Researcher: The target is Elongin-B: MDVFLMIRRHKTTIFTDAKESTTVYELKRIVEGILKRPPEDQRLYKDDQLLEDSKTLGDCGFTSLTARPQAPATVGLAFRVNDEMFEQLHIEAFSSPPELPDVMKPQDSGSTANEQAVQ

The starting binder is this nanobody: EVQLVESGGGVVQPGGSLRLSCAASGFTVGDYKMSWVRQAPGKGPEWVSWIKAKSDDTFYADSVKGRFTISRDNSKNTLYLQMNSLRPEDTALYYCARDYSYSYRRRLIYSSQGTLVTVSS

Predicted complex (target, then binder):
């Protein structure tokens, strides 16, 4: 059963297909091939939940019904910063159209409506 | 590290033209299959155009064939998309991507930023 994922960290997104039977560790190997960080330097998340290497994507709740090509599921990615610590999980939002209807824009004194919408 | 920075988007009237640029760092753009992918509001990603690794062979989606031209300049490590005869349905966020897709596997790396193209009168 195929699942479709966005593995996201900061501004970077990796789009990939996988199987429900793919393990979290195997997904970390895909990340390693692209971003050149070994699995021991990676943490993968579903929402706020840290994923265990030995679990399959299906065990983590990624299914072919919820992780579709047109609506892929998000896997959060954080990297180790030193021997003792990992960075905090942080994913930049995708850009949104800058043109909102005038009636929907908040009053702006030098910032964009997108910044206020994020808050 | 791999970085891709898109630019050149904007608001343009139907029939207009835009040239998108994608500055790459952390790798040599000529060594990889590179793609332009767009995502219109509420829709899934659409592969617009791609260029083969180490080649000038190019490919286009039927929806843009004859209007869009992909190219790259290896001396500037930059990918381009020339968009002519723009239509309202071309409105989308445009992303450049290093493309690892092969046969039935879809795999690519891209930035969350993209560059927005809005085609409206």
């Amino acid at each position: 059963m195929d699942v479709f994922l966005m593995i996201r960290r900061h501004k970077t997104t990796i789009f990939t297909d996988a199987k429900e039977s793919t393990t979290v560790y195997e997904l970390k190997r895909i990340v390693e091939g692209i971003l050149k960080r070994p699995p021991e330097d990676q943490r993968l998340y579903k929402d706020d939940q840290l994923l265990e290497d030995s679990k399959t994507l299906g065990d983590c709740g990624f299914t072919s019904l919820t992780a579709r090509p047109q609506a892929p599921a998000t896997v959060g990615l954080a990297f180790r910063v030193n021997d003792e610590m990992f960075e905090q999980l942080h994913i930049e939002a995708f850009s949104s159209p800058p043109e909102l209807p005038d009636v929907m824009k908040p009053q702006d004194s030098g910032s964009t409506a997108n910044e206020q919408a994020v808050q | 590290e791999v970085q891709l920075v898109e630019s050149g988007g904007g608001v343009v009237q139907p029939g207009g033209s835009l040239r998108l640029s994608c500055a790459a760092s952390g790798f040599t753009v000529g060594d990889y299959k590179m793609s332009w992918v767009r995502q219109a509001p509420g829709k899934g990603p659409e592969w617009v155009s791609w260029i083969k690794a180490k080649s000038d062979d190019t490919f286009y989606a039927d929806s843009v064939k004859g209007r869009f031209t992909i190219s790259r300049d290896n001396s500037k490590n930059t990918l381009y998309l020339q968009m002519n005869s723009l239509r309202p349905e071309d409105t989308a966020l445009y992303y450049c991507a290093r493309d690892y897709s092969y046969s039935y596997r879809r795999r690519l790396i891209y930035s969350s930023q993209g560059t927005l193209v809005t085609v409206s009168s």

Where do they meet?

Modeller: Along the target's strand from T12 to D17, with the helix residues I30, I34 and L35 and a loop carrying F94 and S95 nearby. Numbering is sequential along each chain, not by an antibody scheme. The structures, and every judgment of whether binding rises, falls or holds, are computed rather than measured.

Researcher: Binder R106 lies against target F15 and forms a backbone hydrogen bond with D17. Binder Y110 pairs with the target's T13 backbone and touches T13 and F94. What's the predicted verdict on R106Y with Y110K?

Modeller: Unfavorable: much weaker predicted binding. No reliable pose emerges. Lysine may suit the nonpolar target F94 poorly, but the two mutations can't be separated.

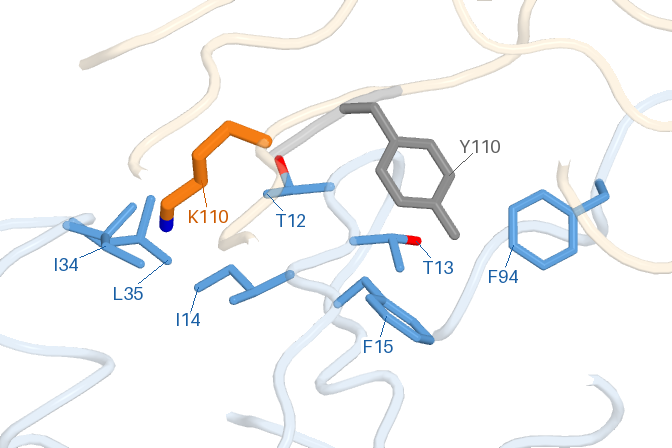
Y110K overlaid on the starting pose near target T13 and F94, with the old side chain gray, the new one orange and target residues blue. Dashes in these pictures mark polar contacts in a single prediction; the discussion ignores those that don't recur across predictions.

Researcher: Binder Y104 only grazes target D17. Is a design with Y104K, plus R106L and Y110L at those same two positions, predicted to bind less well than the start?

Modeller: Yes, less well. Its placement is uncertain, so contacts can't tell us which mutation is responsible.

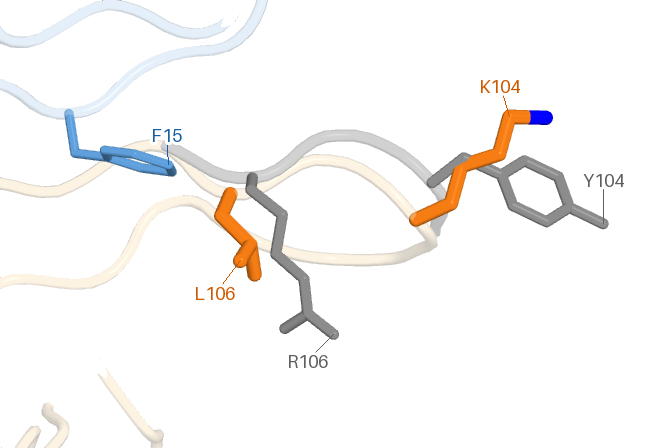
R106L and Y104K overlaid on the starting pose beside target F15.

Researcher: Binder R105 forms a salt bridge with target D17, and binder I109 sits against target T12, I14 and I34. In which direction do R105G and I109Y push predicted binding?

Modeller: Nowhere; it stays about level, and the start remains the working design. G105 hardly reaches D17, while Y109 touches target T12, I34 and L35. The pose shifts, binder Y102 gains a hydrogen bond to D17, and binder S112 loses contacts. Gains and losses may cancel.

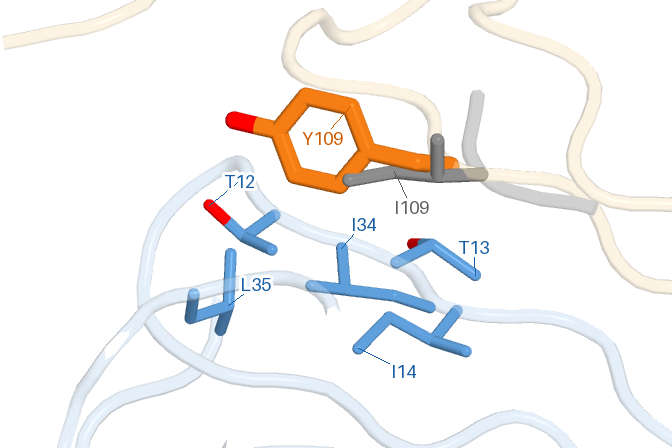
I109Y among target T12, I14, I34 and L35.

Researcher: Binder Y100 rests on target I34. What's the verdict on Y100F with R105G and R106G, which remove the arginines by target D17 and F15?

Modeller: Unfavorable: binding is predicted to be far weaker, with no dependable pose. Adjacent glycines might make the binder's loop too flexible to pair with the target strand.

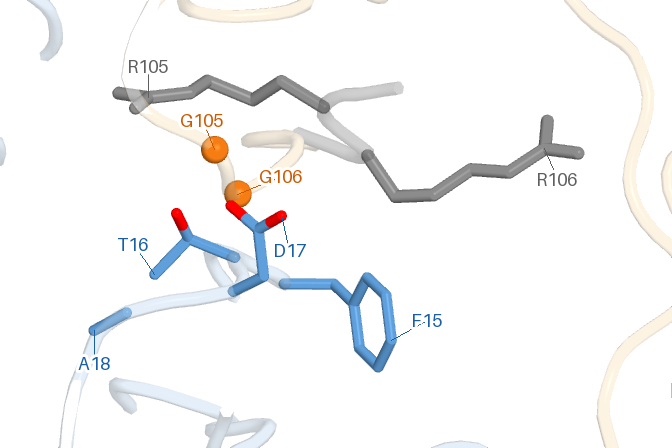
R105G and R106G overlaid on the starting pose along target F15 to A18.

Researcher: Suppose R106L, by target F15 and D17, comes with I109Y, by target T12, I14 and I34. Is that expected to bind less well?

Modeller: No, about as well, and it isn't kept. L106 still touches F15 but loses the backbone bond to D17, and Y109 again reaches target L35. Binder W47 leaves F15 as the pose shifts. Arginine at 106 seems replaceable, at least in this combination.

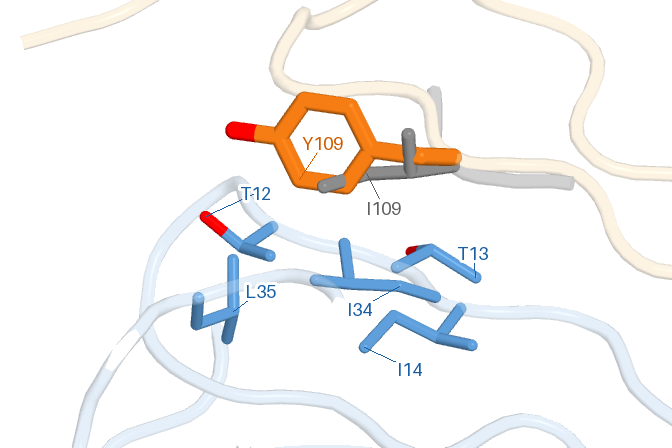
I109Y beside target T12, I34 and L35.

Researcher: Binder R107 hydrogen-bonds to target T16 and lies against T16, I30 and I34. Which way does R107T move things, together with R106E by target D17 and Y110L by target F94?

Modeller: Predicted binding goes sharply downward, and no pose is trustworthy. Glutamate could repel D17, and threonine may be too short to span strand and helix, but neither is isolated.

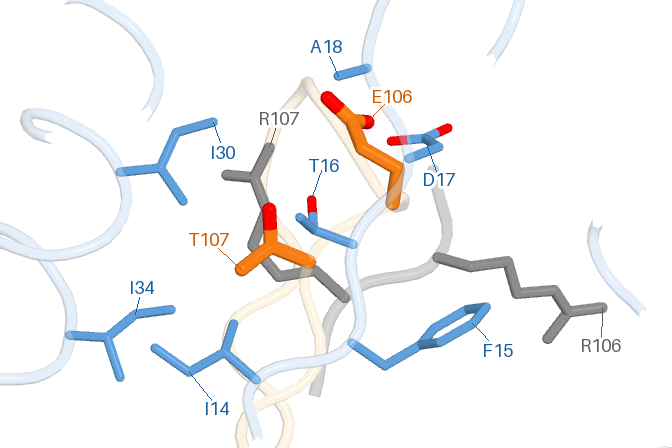
R107T and R106E overlaid on the starting pose near target T16, D17, I30 and I34.

Researcher: Binder L108 touches target F15 and pairs with its backbone. What's the verdict on L108D with Y110F, the latter by target T13 and F94?

Modeller: Unfavorable: far weaker modelled binding. The binder can't be placed with confidence. Burying a carboxylate against F15 would plausibly be costly, though losing the tyrosine hydroxyl may also matter.

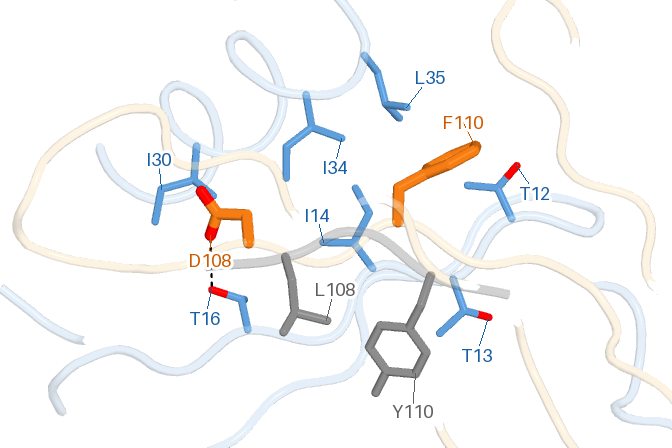
Y110F and L108D with target T13, I14, I30 and I34.

Researcher: Binder D56 has no stable target contact. Does D56G, with I109Y by target I34 and Y110L by target T13 and F94, lower predicted binding?

Modeller: No, it is predicted to bind better, and this becomes the working design. G56 makes no stable contact either, but the strand pairing slips by one residue. Binder Y109 now touches and pairs with target F15, and binder R107 takes over the backbone bond to target D17. Binder L110 meets target I34 and L35, and binder L108 also reaches I34. Leucines may suit that nonpolar helix, although no single mutation can be credited.

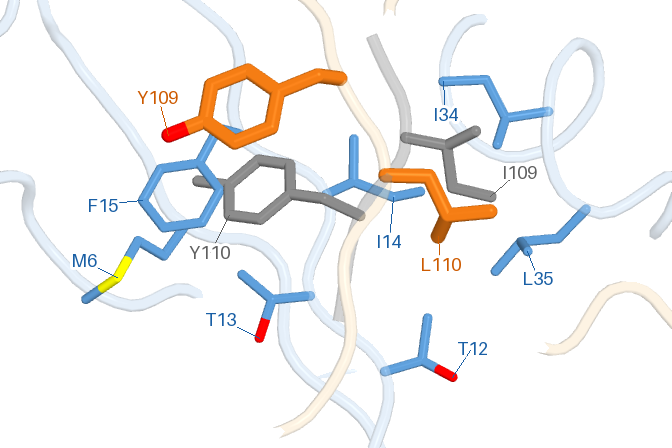
Y110L and I109Y with target T13, F15, I34 and L35.

Researcher: Now binder Y104 has no lasting contact, and R106 just brushes target D17. In which direction do Y104T and R106T push predicted binding?

Modeller: Downward. T104 skims D17, and T106 takes the backbone bonds to it from binder R107, which turns toward target T16 and I30. Binder R98 loses its hydrogen bond to the target's I34 backbone. The mutations may unsettle the slipped pairing.

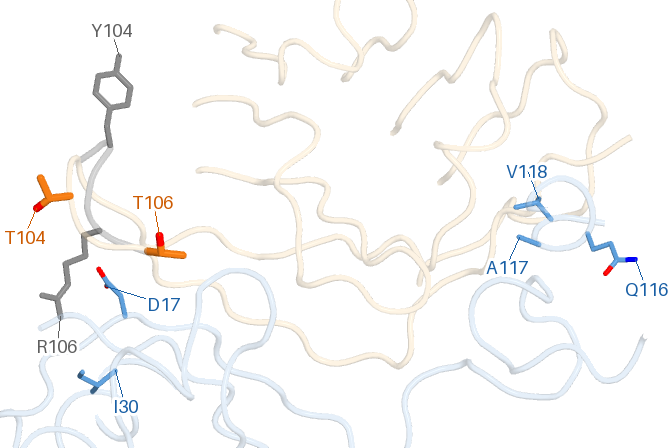
R106T and Y104T with target D17 and I30.

Researcher: Neither Y102 nor Y104 of the binder steadily touches the target in the working design. What's the verdict on Y102T with Y104V?

Modeller: Favorable: stronger predicted binding, so both are carried forward. Neither new residue makes steady contact. Binder R105 gains a salt bridge and a hydrogen bond to target D17, while binder R98 and R107 give up some hydrogen bonding. An indirect effect on loop shape is possible, but the contacts don't settle it.

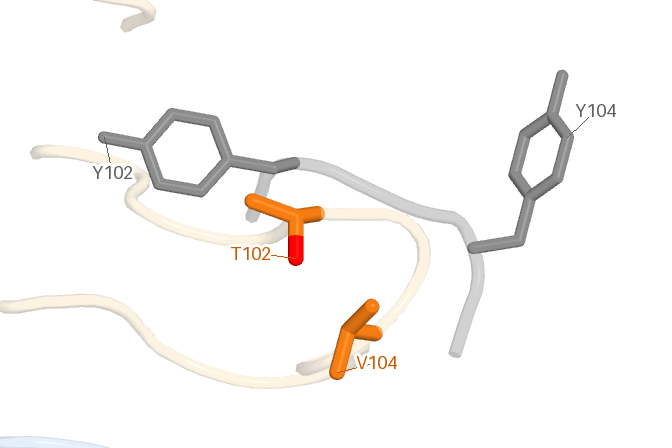
Y104V and Y102T, with the earlier binder overlaid on the new pose and no target residue close enough to draw.

Researcher: Binder R107 now touches target F4, F15, T16 and P69, bonding to the backbones of D17 and P69. Binder L108 touches target I34. Is R107L with L108M predicted to bind less well?

Modeller: Yes, less well. L107 keeps F4, T16 and the D17 pairing but loses F15 and P69, while M108 touches target I30 and I34. Leucine lacks arginine's reach and side-chain hydrogen bonding, which may outweigh methionine's added contact.

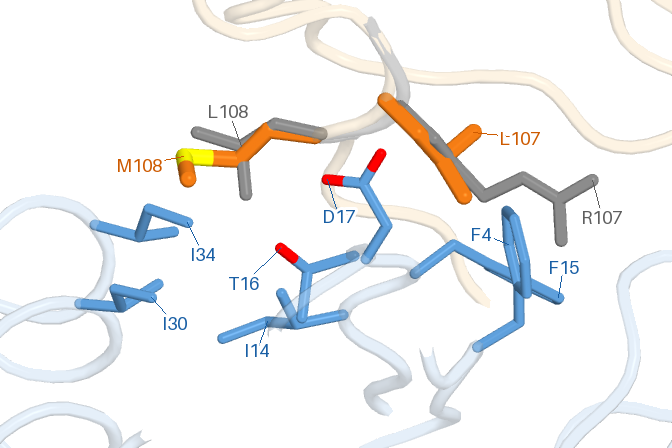
R107L and L108M among target F4, T16, D17, I30 and I34.

Researcher: Binder Y100 and L110 both lean on target I34. Where do Y100R and L110D send predicted binding?

Modeller: Far downward, with no reliable pose. Both put charge where a nonpolar helix surface was covered, a likely mismatch.

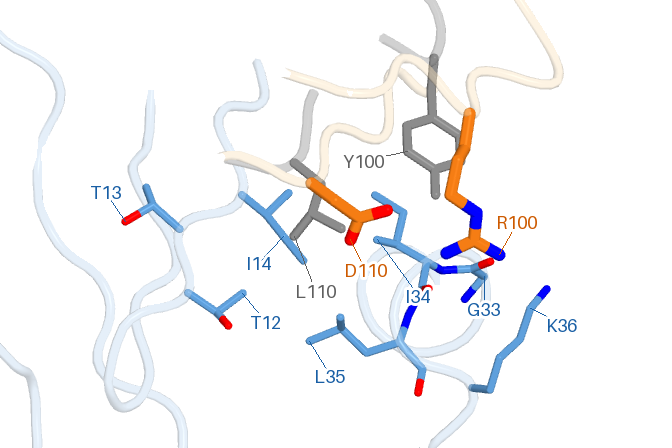
L110D and Y100R overlaid on the working design's pose near target I34 and L35.

Researcher: What's the verdict on R105H with L110Y? The binder's arginine has a salt bridge and hydrogen bond to target D17, and its leucine touches target I34.

Modeller: Favorable: much stronger predicted binding, making this the working design. The pose is different, with the original strand pairing back. Y110 bonds to the target's T13 backbone and lies against T13 and F94, while H105 touches and hydrogen-bonds to D17. Tyrosine may anchor this alignment by bridging the target's strand and loop, though histidine could share the credit.

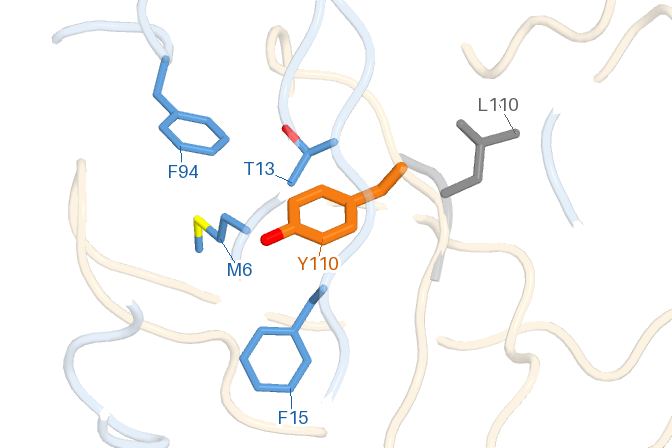
L110Y near target M6, T13, F15 and F94, with the earlier binder overlaid on the new pose.

Researcher: Binder R98 now grazes target I34, and binder L108 again touches and pairs with target F15. Do R98E and L108W, with Y110F by target T13 and F94, weaken predicted binding?

Modeller: Yes, they weaken it. E98 has no stable contact. W108 and F110 keep their backbone bonds, but in the shifted pose F110 loses F94, binder W47 leaves F15, and binder R107 loses a salt bridge to target D17. Strand pairing alone appears insufficient.

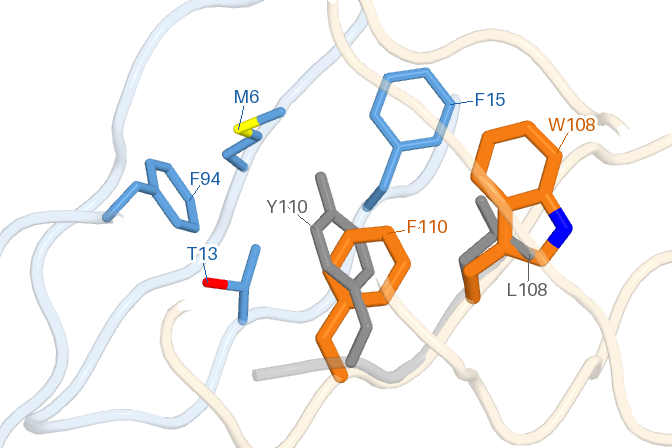
Y110F and L108W beside target M6, T13, F15 and F94.

Researcher: Which way does predicted binding move with R98I and Y100I, both by target I34, plus Y110L by target T13 and F94?

Modeller: Steeply downward. I98 makes no steady contact, and I100 still touches I34. L110 keeps the T13 backbone bond but lies against target F15 instead of T13 and F94, and binder W47 and L93 lose contacts. Losing F94 may matter. When leucine at 110 was part of a gain, it faced the helix in the slipped pairing.

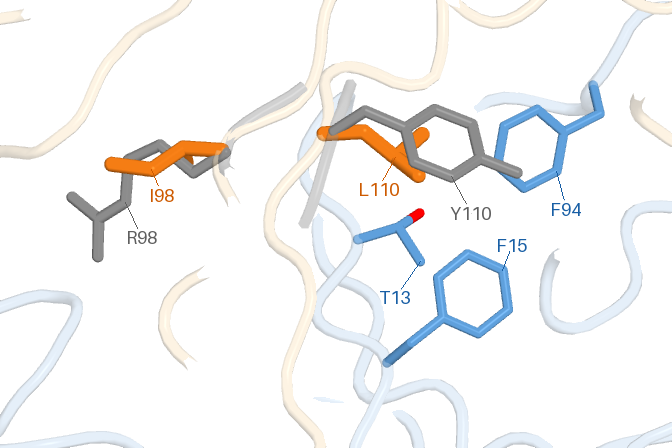
Y110L and R98I with target T13, F15 and F94, the earlier binder overlaid on the new pose.

Researcher: Binder H105 touches and hydrogen-bonds to target D17. Binder R106 bonds to D17 through its backbone and touches target F4. What's the verdict on H105G with R106H?

Modeller: Unfavorable: far weaker computed binding, in a different pose. G105 scarcely meets D17. H106 touches and hydrogen-bonds to it, but without the backbone pairing or F4 contact. Earlier designs tolerated changing either position, so replacing both may be what loosens this end.

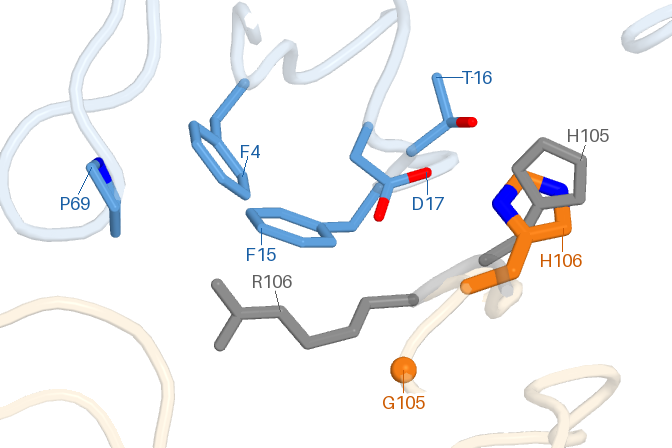
R106H and H105G near target F4, F15, D17 and P69.

Researcher: Binder R107 spans target T16, I30 and I34, with a hydrogen bond to T16 and a salt bridge to D17. Is R107Y, with Y110N by target T13 and F94, expected to bind less well?

Modeller: Yes, far less well. The pose shifts, and Y107 touches T16 and I30 but loses I34 and the polar bonds. N110 retains only the T13 backbone bond. Losses at both positions probably contribute.

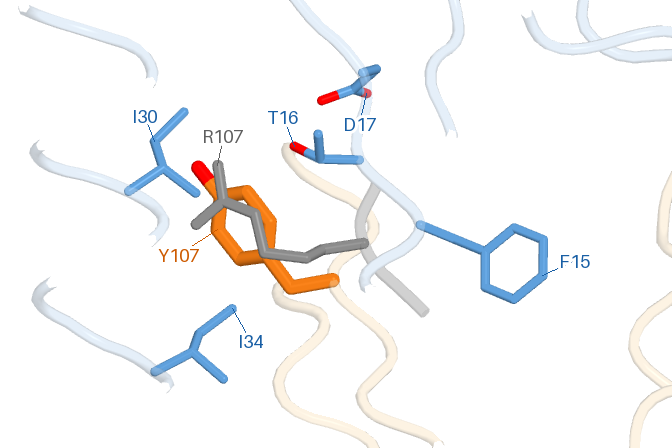
R107Y among target T16, D17, I30 and I34.

Researcher: In which direction does R107Y push predicted binding when joined by L108V, where the binder's leucine touches and pairs with target F15?

Modeller: Strongly downward, and the pose is uncertain. Tyrosine can't form arginine's salt bridge, and the shorter valine may cover F15 less well, but their shares are unknown.

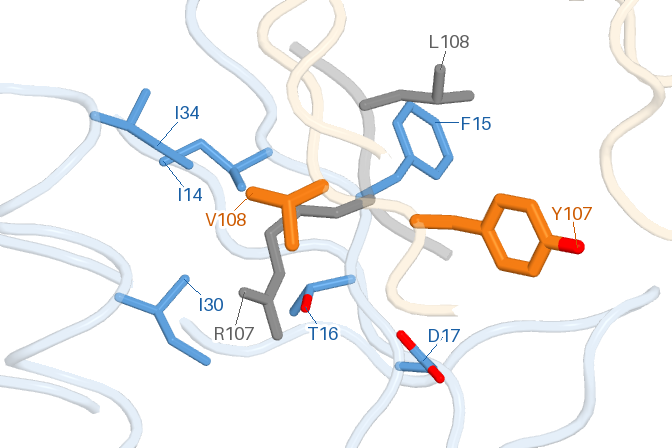
R107Y and L108V with target F15, T16, D17 and I34.

Researcher: Which design ranks best overall?

Modeller: The one carrying D56G, Y102T, Y104V, R105H and I109Y, with tyrosine back at 110. It is predicted to bind far better than the start, with a confidently modelled interface: EVQLVESGGGVVQPGGSLRLSCAASGFTVGDYKMSWVRQAPGKGPEWVSWIKAKSGDTFYADSVKGRFTISRDNSKNTLYLQMNSLRPEDTALYYCARDYSTSVHRRLYYSSQGTLVTVSS

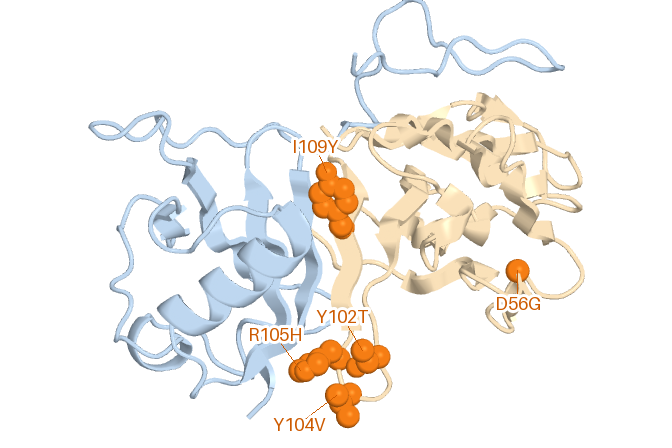
The whole final complex, with the target pale blue, the binder pale orange and side chains that differ from the start as orange spheres.

Researcher: What does this target want from a binder?

Modeller: The predictions favor a strand that pairs with the target's own: binder 106 with target D17, 108 with F15, 110 with T13, and 112 with K11 and S95.

Along it, they favor a hydrogen-bonding residue such as histidine at 105 for target D17, and arginine at 107, whose long chain and charged tip serve both the helix and target T16 and D17. Leucine at 108 covers target F15, a bulky residue at 109 meets target T12 and I34, and tyrosine at 110 bridges target T13 and F94. Around the strand, binder P45 and W47 touch target F15, binder Y95 touches F94, and binder Y100 touches I34. Smaller residues at binder 102 and 104 may help indirectly.

They disfavor designs with charge at binder 100, 108 or 110, glycines at both 105 and 106, or a replacement for R107. Since every design changes several residues, these preferences are inferred from combinations.